Designing a minibinder for an Asp23/Gls24 family protein

The target is an Asp23/Gls24 family envelope stress response protein from Actinomycetes.

Target sequence: MDAASQELTAARIAEIVSRVPGVAALDGGMFGEVATYLPHERILGVRLRDDGSVDVHVTAYRGVPLPQLAARIRRALAENVRIDVTIADIVEPG

Starting binder, the first reference: DNVEIIRFRGFYIVLEPSPDGKTVMVSVYVPDEDDPKRLDLLYRKIVPAKDAEAKVEEVLKYLN

Backbone model:
Amino acid sequence: MDAASQELTAARIAEIVSRVPGVAALDGGMFGEVATYLPHERILGVRLRDDGSVDVHVTAYRGVPLPQLAARIRRALAENVRIDVTIADIVEPG
Amino acid sequence: DNVEIIRFRGFYIVLEPSPDGKTVMVSVYVPDEDDPKRLDLLYRKIVPAKDAEAKVEEVLKYLN
């Protein structure tokens, strides 16, 4: 997959995930290790693995049980590939 | 140095102290739905060691 295709895929995933109820933000992990790296930017919280699977990390709003939130994210992406979802932080709504 | 593992309602909560003892990494794993030998990471956060017990108590509330 070339860089332009990775950018379109990762950006679309990030946009979909950011709109899932209960998701506060995409989260790049403790060391920024969960990201799609592009020539002039990086898309935090989305990593496209070599086997075609997707790794998504988020900050969650308090209130939704974490397993339910992970399932919402997987359902919203509606992909035939493996999607790993990790909650990296929990915050109070505004 | 001592890793602590807590079983809760099918989840595995793992506490891993940093080498200097100042922080603890708190992780929650859940058994994979498709591969029973695999654990999937659901939650992970590093907290000051003094906050680790409180963080575990808080995290347990998020798993319902």

All structures and effects described here are computed, and none is measured in the lab.

What does L42I, a replacement in the binder's fourth strand, do?

Prediction: Predicted binding is reduced. In the reference, binder L42 rests against target L66 and P67, and its backbone hydrogen-bonds to that of target I87. The mutant cannot be placed reliably on the target. Isoleucine has the same atoms as leucine but branches closer to the backbone, so shape probably matters here as well as hydrophobicity. Leucine stays.

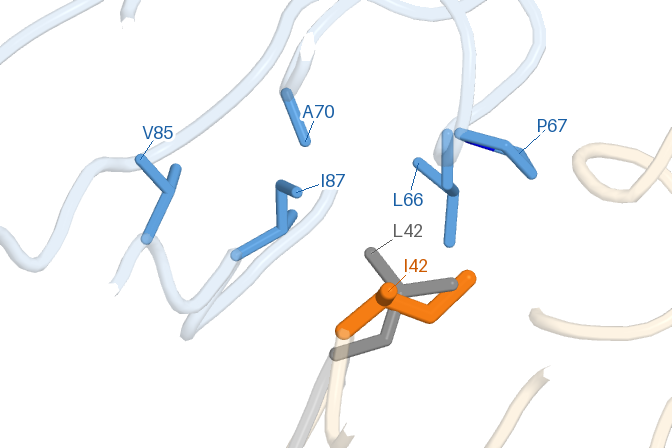
L42I near target L66, P67, A70, V85 and I87, with the old side chain gray, the new one orange and target residues blue. The close-ups each come from a single predicted structure, whose polar contacts are dashed; a bond that most other predictions lack is treated as absent in the text.

What about L42F+L63I, which puts a ring at the same position and also alters the binder's helix?

Prediction: The pair reduces predicted binding. Binder L42 lies against target L66 and P67 in the reference, and binder L63 grazes the same patch. The mutant's binding position is uncertain. Phenylalanine may fit this patch poorly, but its effect cannot be separated from that of L63I.

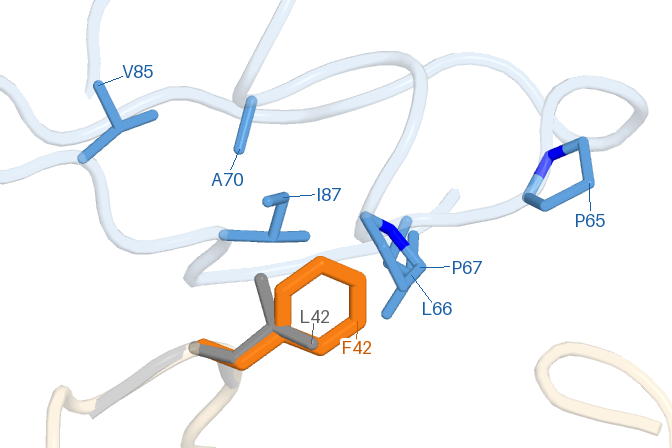
L42F, overlaid on the reference pose, near target L66, P67, A70 and I87.

How does F11R, in the binder's second strand, fare?

Prediction: Predicted binding is reduced. Binder F11 sits against target P67, a typically favorable pairing of an aromatic ring with proline. With arginine, no dependable complex emerges. A flexible, charged side chain is presumably a poor cover for this nonpolar spot, and F11 is retained.

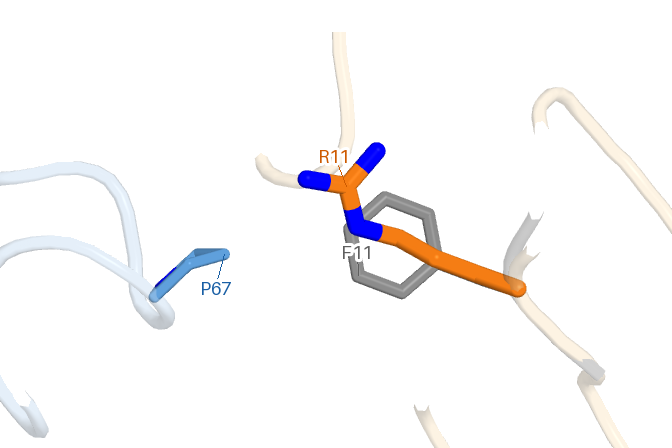
F11R, overlaid on the reference pose, beside target P67.

What happens when R38Q takes a positive charge out of a binder loop?

Prediction: The result is reduced predicted binding. Binder R38 lies against target R82, placing like charges close together. Neutral glutamine might be expected to relieve repulsion, yet the mutant has no well-defined docking position. Arginines can stack despite their charge, so the lost packing may matter more. The starting binder remains the reference.

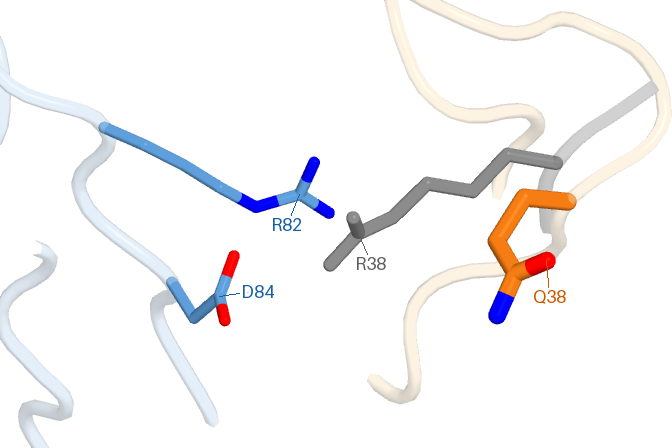
R38Q beside target R82 and D84.

Does S27D, which adds a negative charge to the binder's third strand, make a difference?

Prediction: Predicted binding is improved. Neither the serine nor the aspartate touches the target consistently, so the contacts do not explain the gain. An indirect effect on the binder's sheet or overall charge is possible. This mutant becomes the reference.

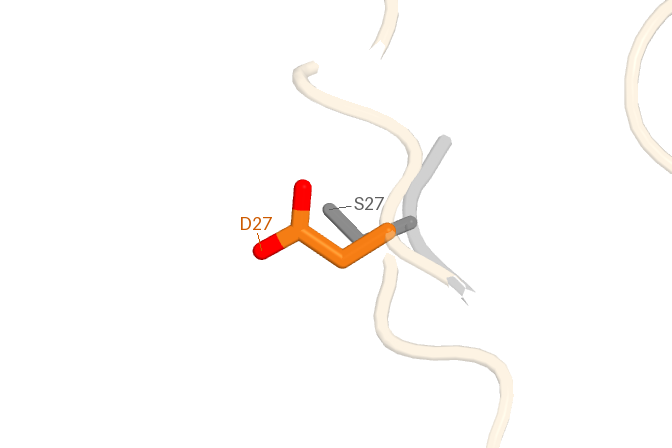
S27D, with no target residue close enough to show.

What comes of D32E+Y62H, in a binder loop and the binder helix?

Prediction: Predicted binding is sharply reduced. In the reference, binder D32 forms a salt bridge with target R82. Binder Y62 contacts target R62, L66 and I90 and shares a backbone hydrogen bond with that leucine. The mutant yields no trustworthy complex. Glutamate keeps the charge but lengthens the reach, while histidine offers a smaller, more polar ring. Either could be responsible, and neither is kept.

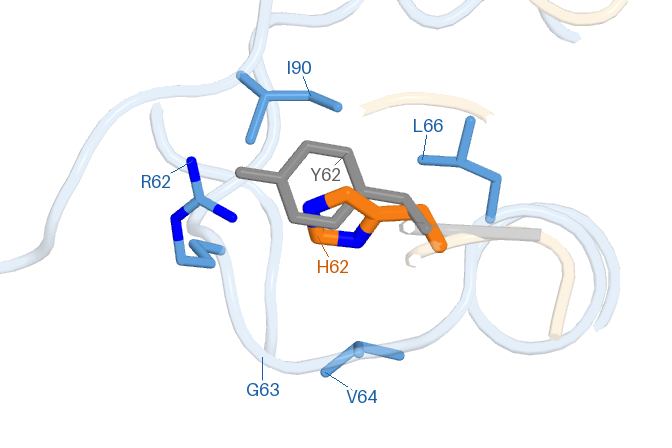
Y62H among target R62, G63, V64, L66 and I90.

How does the binder respond to L41F in its fourth strand?

Prediction: This replacement greatly reduces predicted binding. Binder L41 nestles against target T86 and hydrogen-bonds to it through the backbone. With phenylalanine, the binder's placement becomes unreliable. A plausible reading is that the rigid ring is too bulky to let the binder and target strands lie together. L41 stays.

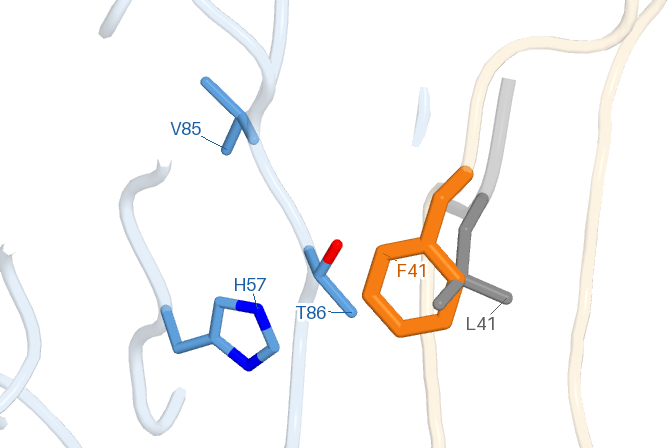
L41F, overlaid on the reference pose, near target H57, V85 and T86.

What is the effect of F8Y, in the binder's first strand?

Prediction: It improves predicted binding. Binder position 8 has no lasting contact with the target before or after the change, so there is no direct explanation at the interface. The added hydroxyl may suit the ring's surroundings within the binder. F8Y joins S27D in the reference.

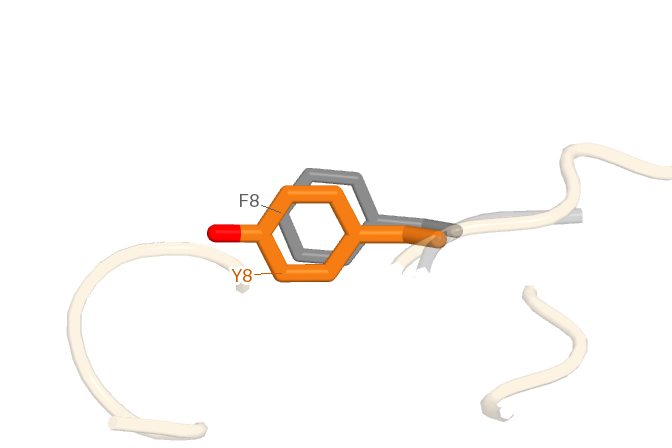
F8Y, with no target residue in drawing range.

What do the two helix replacements E58L+Y62S do together?

Prediction: Predicted binding is improved. Binder E58 has no steady partner, whereas the new leucine reaches target R62 and I90. These are the very residues that binder position 62 releases on shrinking from tyrosine to serine. The serine still touches target L66 and keeps the backbone hydrogen bond to it.

The job seems to be shared out anew, with leucine, one helical turn away, supplying a nonpolar surface for target I90 and the hydrocarbon stem of target R62. Neither replacement can be credited alone, and both are carried forward.

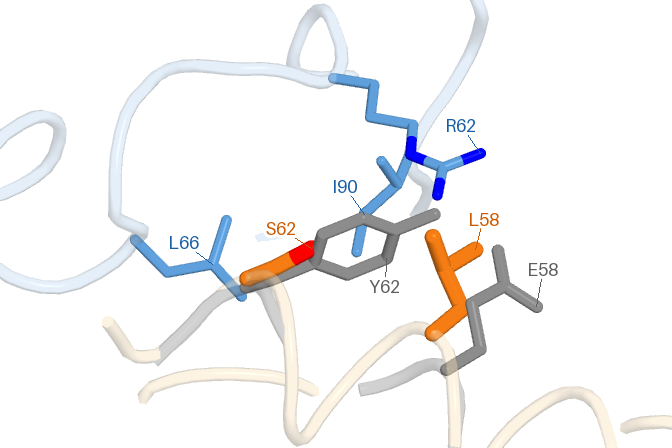
E58L+Y62S beside target R62, L66 and I90.

And Y43F+K61E, in the binder's fourth strand and helix?

Prediction: This mutant shows improved predicted binding. Binder K61 holds a positive charge near target R62, and glutamate turns that encounter into a salt bridge. Binder F43 keeps the tyrosine's contacts with target L66, I87 and I90 and adds target D89, which also gains a salt bridge from binder K55. Better charge matching and a less polar ring may both contribute. The pair enters the reference.

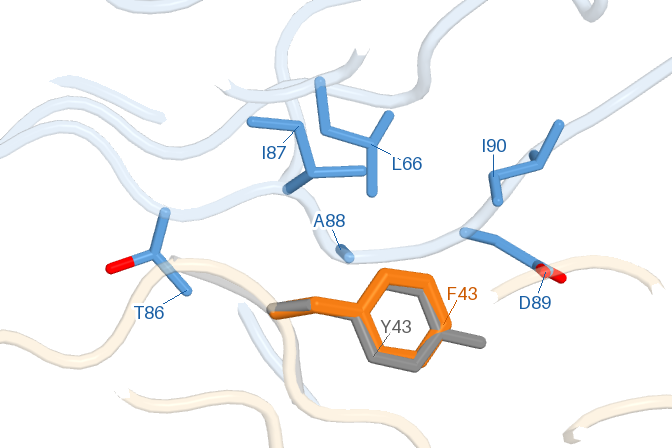
Y43F near target L66, I87, D89 and I90.

What follows from M25R+K50G, in the binder's third strand and helix?

Prediction: Predicted binding is essentially unchanged. Neither position engages the target steadily in either design. Elsewhere, binder I46 loses contact with target M30 at no evident net cost, which suggests that this contact is a minor one. The reference stays as it is.

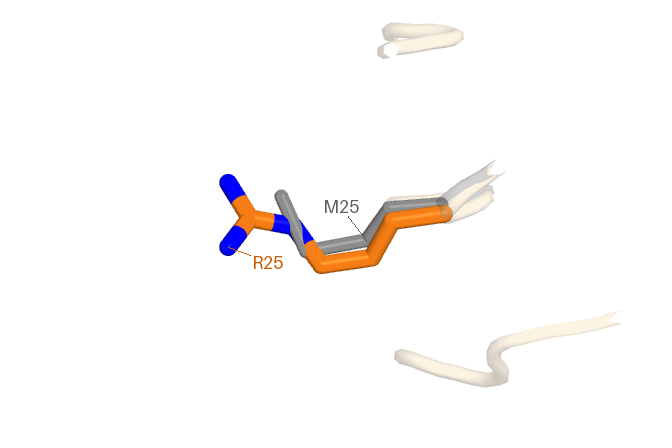
M25R from the double mutant, with no target residue near enough to draw.

What if F43L puts an aliphatic side chain in the binder's fourth strand?

Prediction: Predicted binding is strongly reduced. Binder F43 spans target L66, I87, D89 and I90, while leucine reaches only target I87 and I90. The backbone hydrogen bond from binder L41 to target T86 also disappears. The broad ring appears to link the target's helix to its strand, and may help hold the neighboring binder backbone in place. F43 stays.

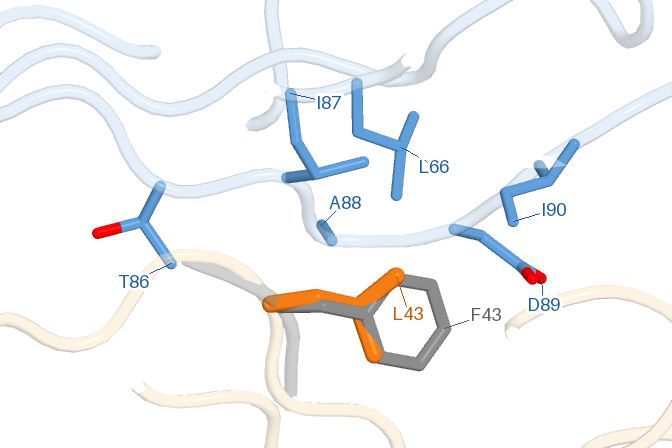
F43L near target L66, T86, I87, D89 and I90.

What does M25R do by itself?

Prediction: It leaves predicted binding about the same. Neither methionine nor arginine at this third-strand position has a persistent target partner. The contact between binder I46 and target M30 survives this time, hinting that its earlier loss involves K50G. M25R is not adopted.

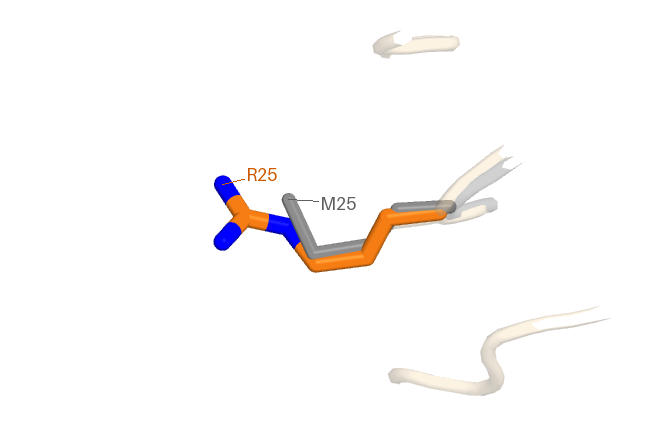
M25R alone, with no target residue close enough to appear.

How does F43I+K55Q, in the binder's fourth strand and helix, compare with the reference?

Prediction: Its predicted binding is reduced. Isoleucine touches only target L66, giving up target I87, D89 and I90. Glutamine loses the salt bridge from binder K55 to target D89, and the hydrogen bond from binder L41 to target T86 goes too. The two effects are entangled, but the result agrees with F43L in suggesting that this site prefers a ring. Both replacements are dropped.

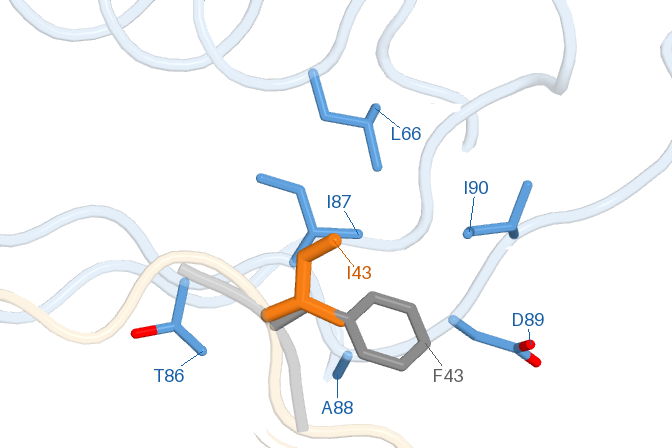
F43I near target L66, T86, I87, D89 and I90.

Where does Y12V+V30Q, in the binder's second and third strands, lead?

Prediction: Predicted binding is reduced. Neither original residue holds a regular target contact, and in the mutant, binder Q30 just brushes target P67. Binder L42 gains packing against target I87, but the salt bridge from binder D32 to target R82 and the hydrogen bond from binder L41 to target T86 are lost. The pair may shift the sheet that supports the interface, and it is not kept.

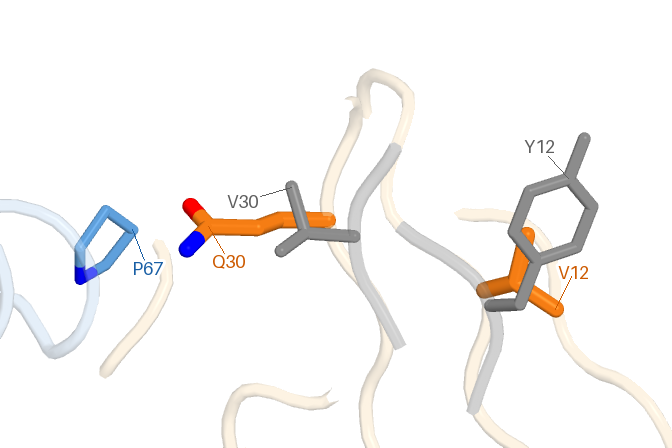
Y12V+V30Q with target P67.

What happens when S62F returns an aromatic ring to the binder's helix?

Prediction: The replacement reduces predicted binding. Like serine, phenylalanine touches target L66 and makes the backbone hydrogen bond, and it also reaches target R62, G63 and I90. However, binder L58 loses target R62, binder L63 loses target P67, and binder D40 comes close to the like-charged target D84. With binder L58 present, the ring probably competes for the same surface. Serine stays.

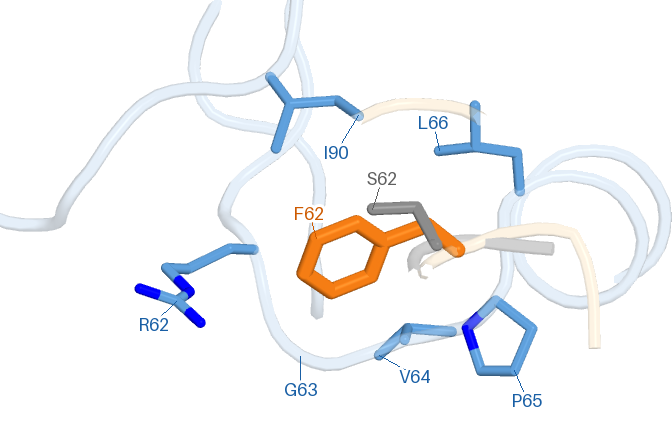
S62F among target R62, G63, L66 and I90.

Does I5T, in the binder's first strand, change anything?

Prediction: Predicted binding is effectively unchanged. Neither residue makes a sustained contact with the target. Threonine is more polar than isoleucine but shares its strand-friendly branching, which may be why it is tolerated. The reference keeps isoleucine.

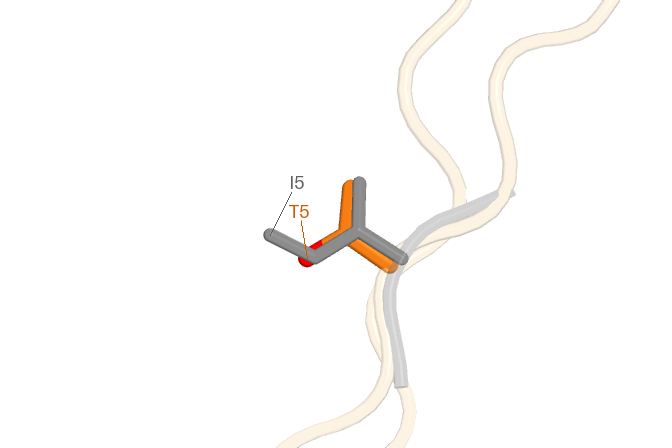
I5T, with no target residue near enough to include.

What is the result of L42M+S62I, in the binder's fourth strand and helix?

Prediction: Predicted binding is greatly reduced. In the reference, binder L42 and S62 both touch target L66, and they make backbone hydrogen bonds to target I87 and L66, respectively. The mutant cannot be positioned with any certainty. Flexible methionine may fill the leucine's site poorly, or branched isoleucine may crowd the helix end, but the pair leaves the cause open. Neither is kept.

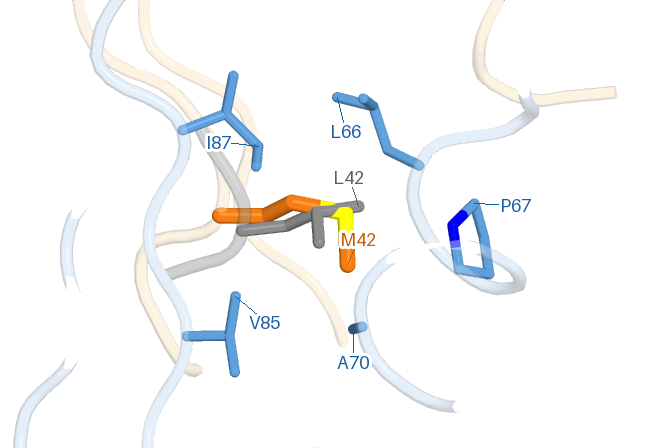
L42M near target L66, P67, A70, V85 and I87.

The best design overall carries F8Y+S27D+Y43F+E58L+K61E+Y62S. Its predicted binding is greatly improved over the start, and its interface is modelled with confidence.

Final sequence: DNVEIIRYRGFYIVLEPSPDGKTVMVDVYVPDEDDPKRLDLLFRKIVPAKDAEAKVELVLESLN

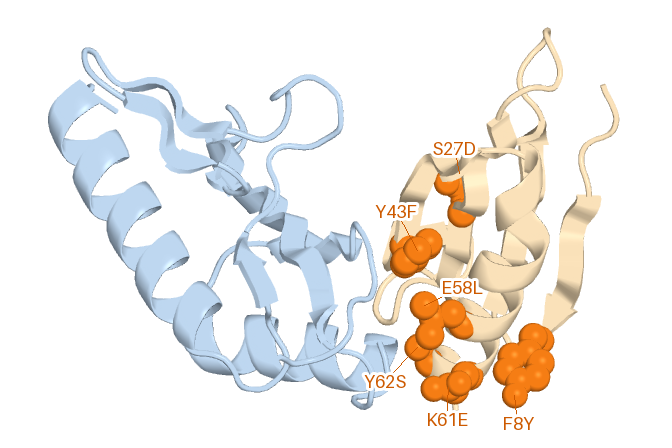
The final complex, with the target pale blue, the binder pale orange and side chains that differ from the start as orange spheres.

What does this target want from a binder? The predictions favor a strand that pairs with the target's own, with backbone hydrogen bonds from binder L41 to target T86 and from binder L42 and R44 to target I87. Along that strand they favor leucine at 41 and 42 and an aromatic ring at 43 that spans target L66, I87 and I90. Binder F11 provides a nonpolar cover for target P67.

On the binder helix, the favored arrangement combines leucine at 58, against target R62 and I90, with a small serine at 62 beside target L66. Complementary charges surround this center: binder D32 and D40 meet target R82, binder E61 meets target R62, and binder K45 and K55 meet target D89. Binder Y8 and D27 are favored too, for reasons the contacts do not reveal.

In the binder, the predictions argue against a ring at 41, a reshaped side chain at 42, an aliphatic one at 43, arginine at 11, and phenylalanine at 62 once L58 is in place. They also favor keeping binder R38 over glutamine, even though it sits beside a like charge on the target.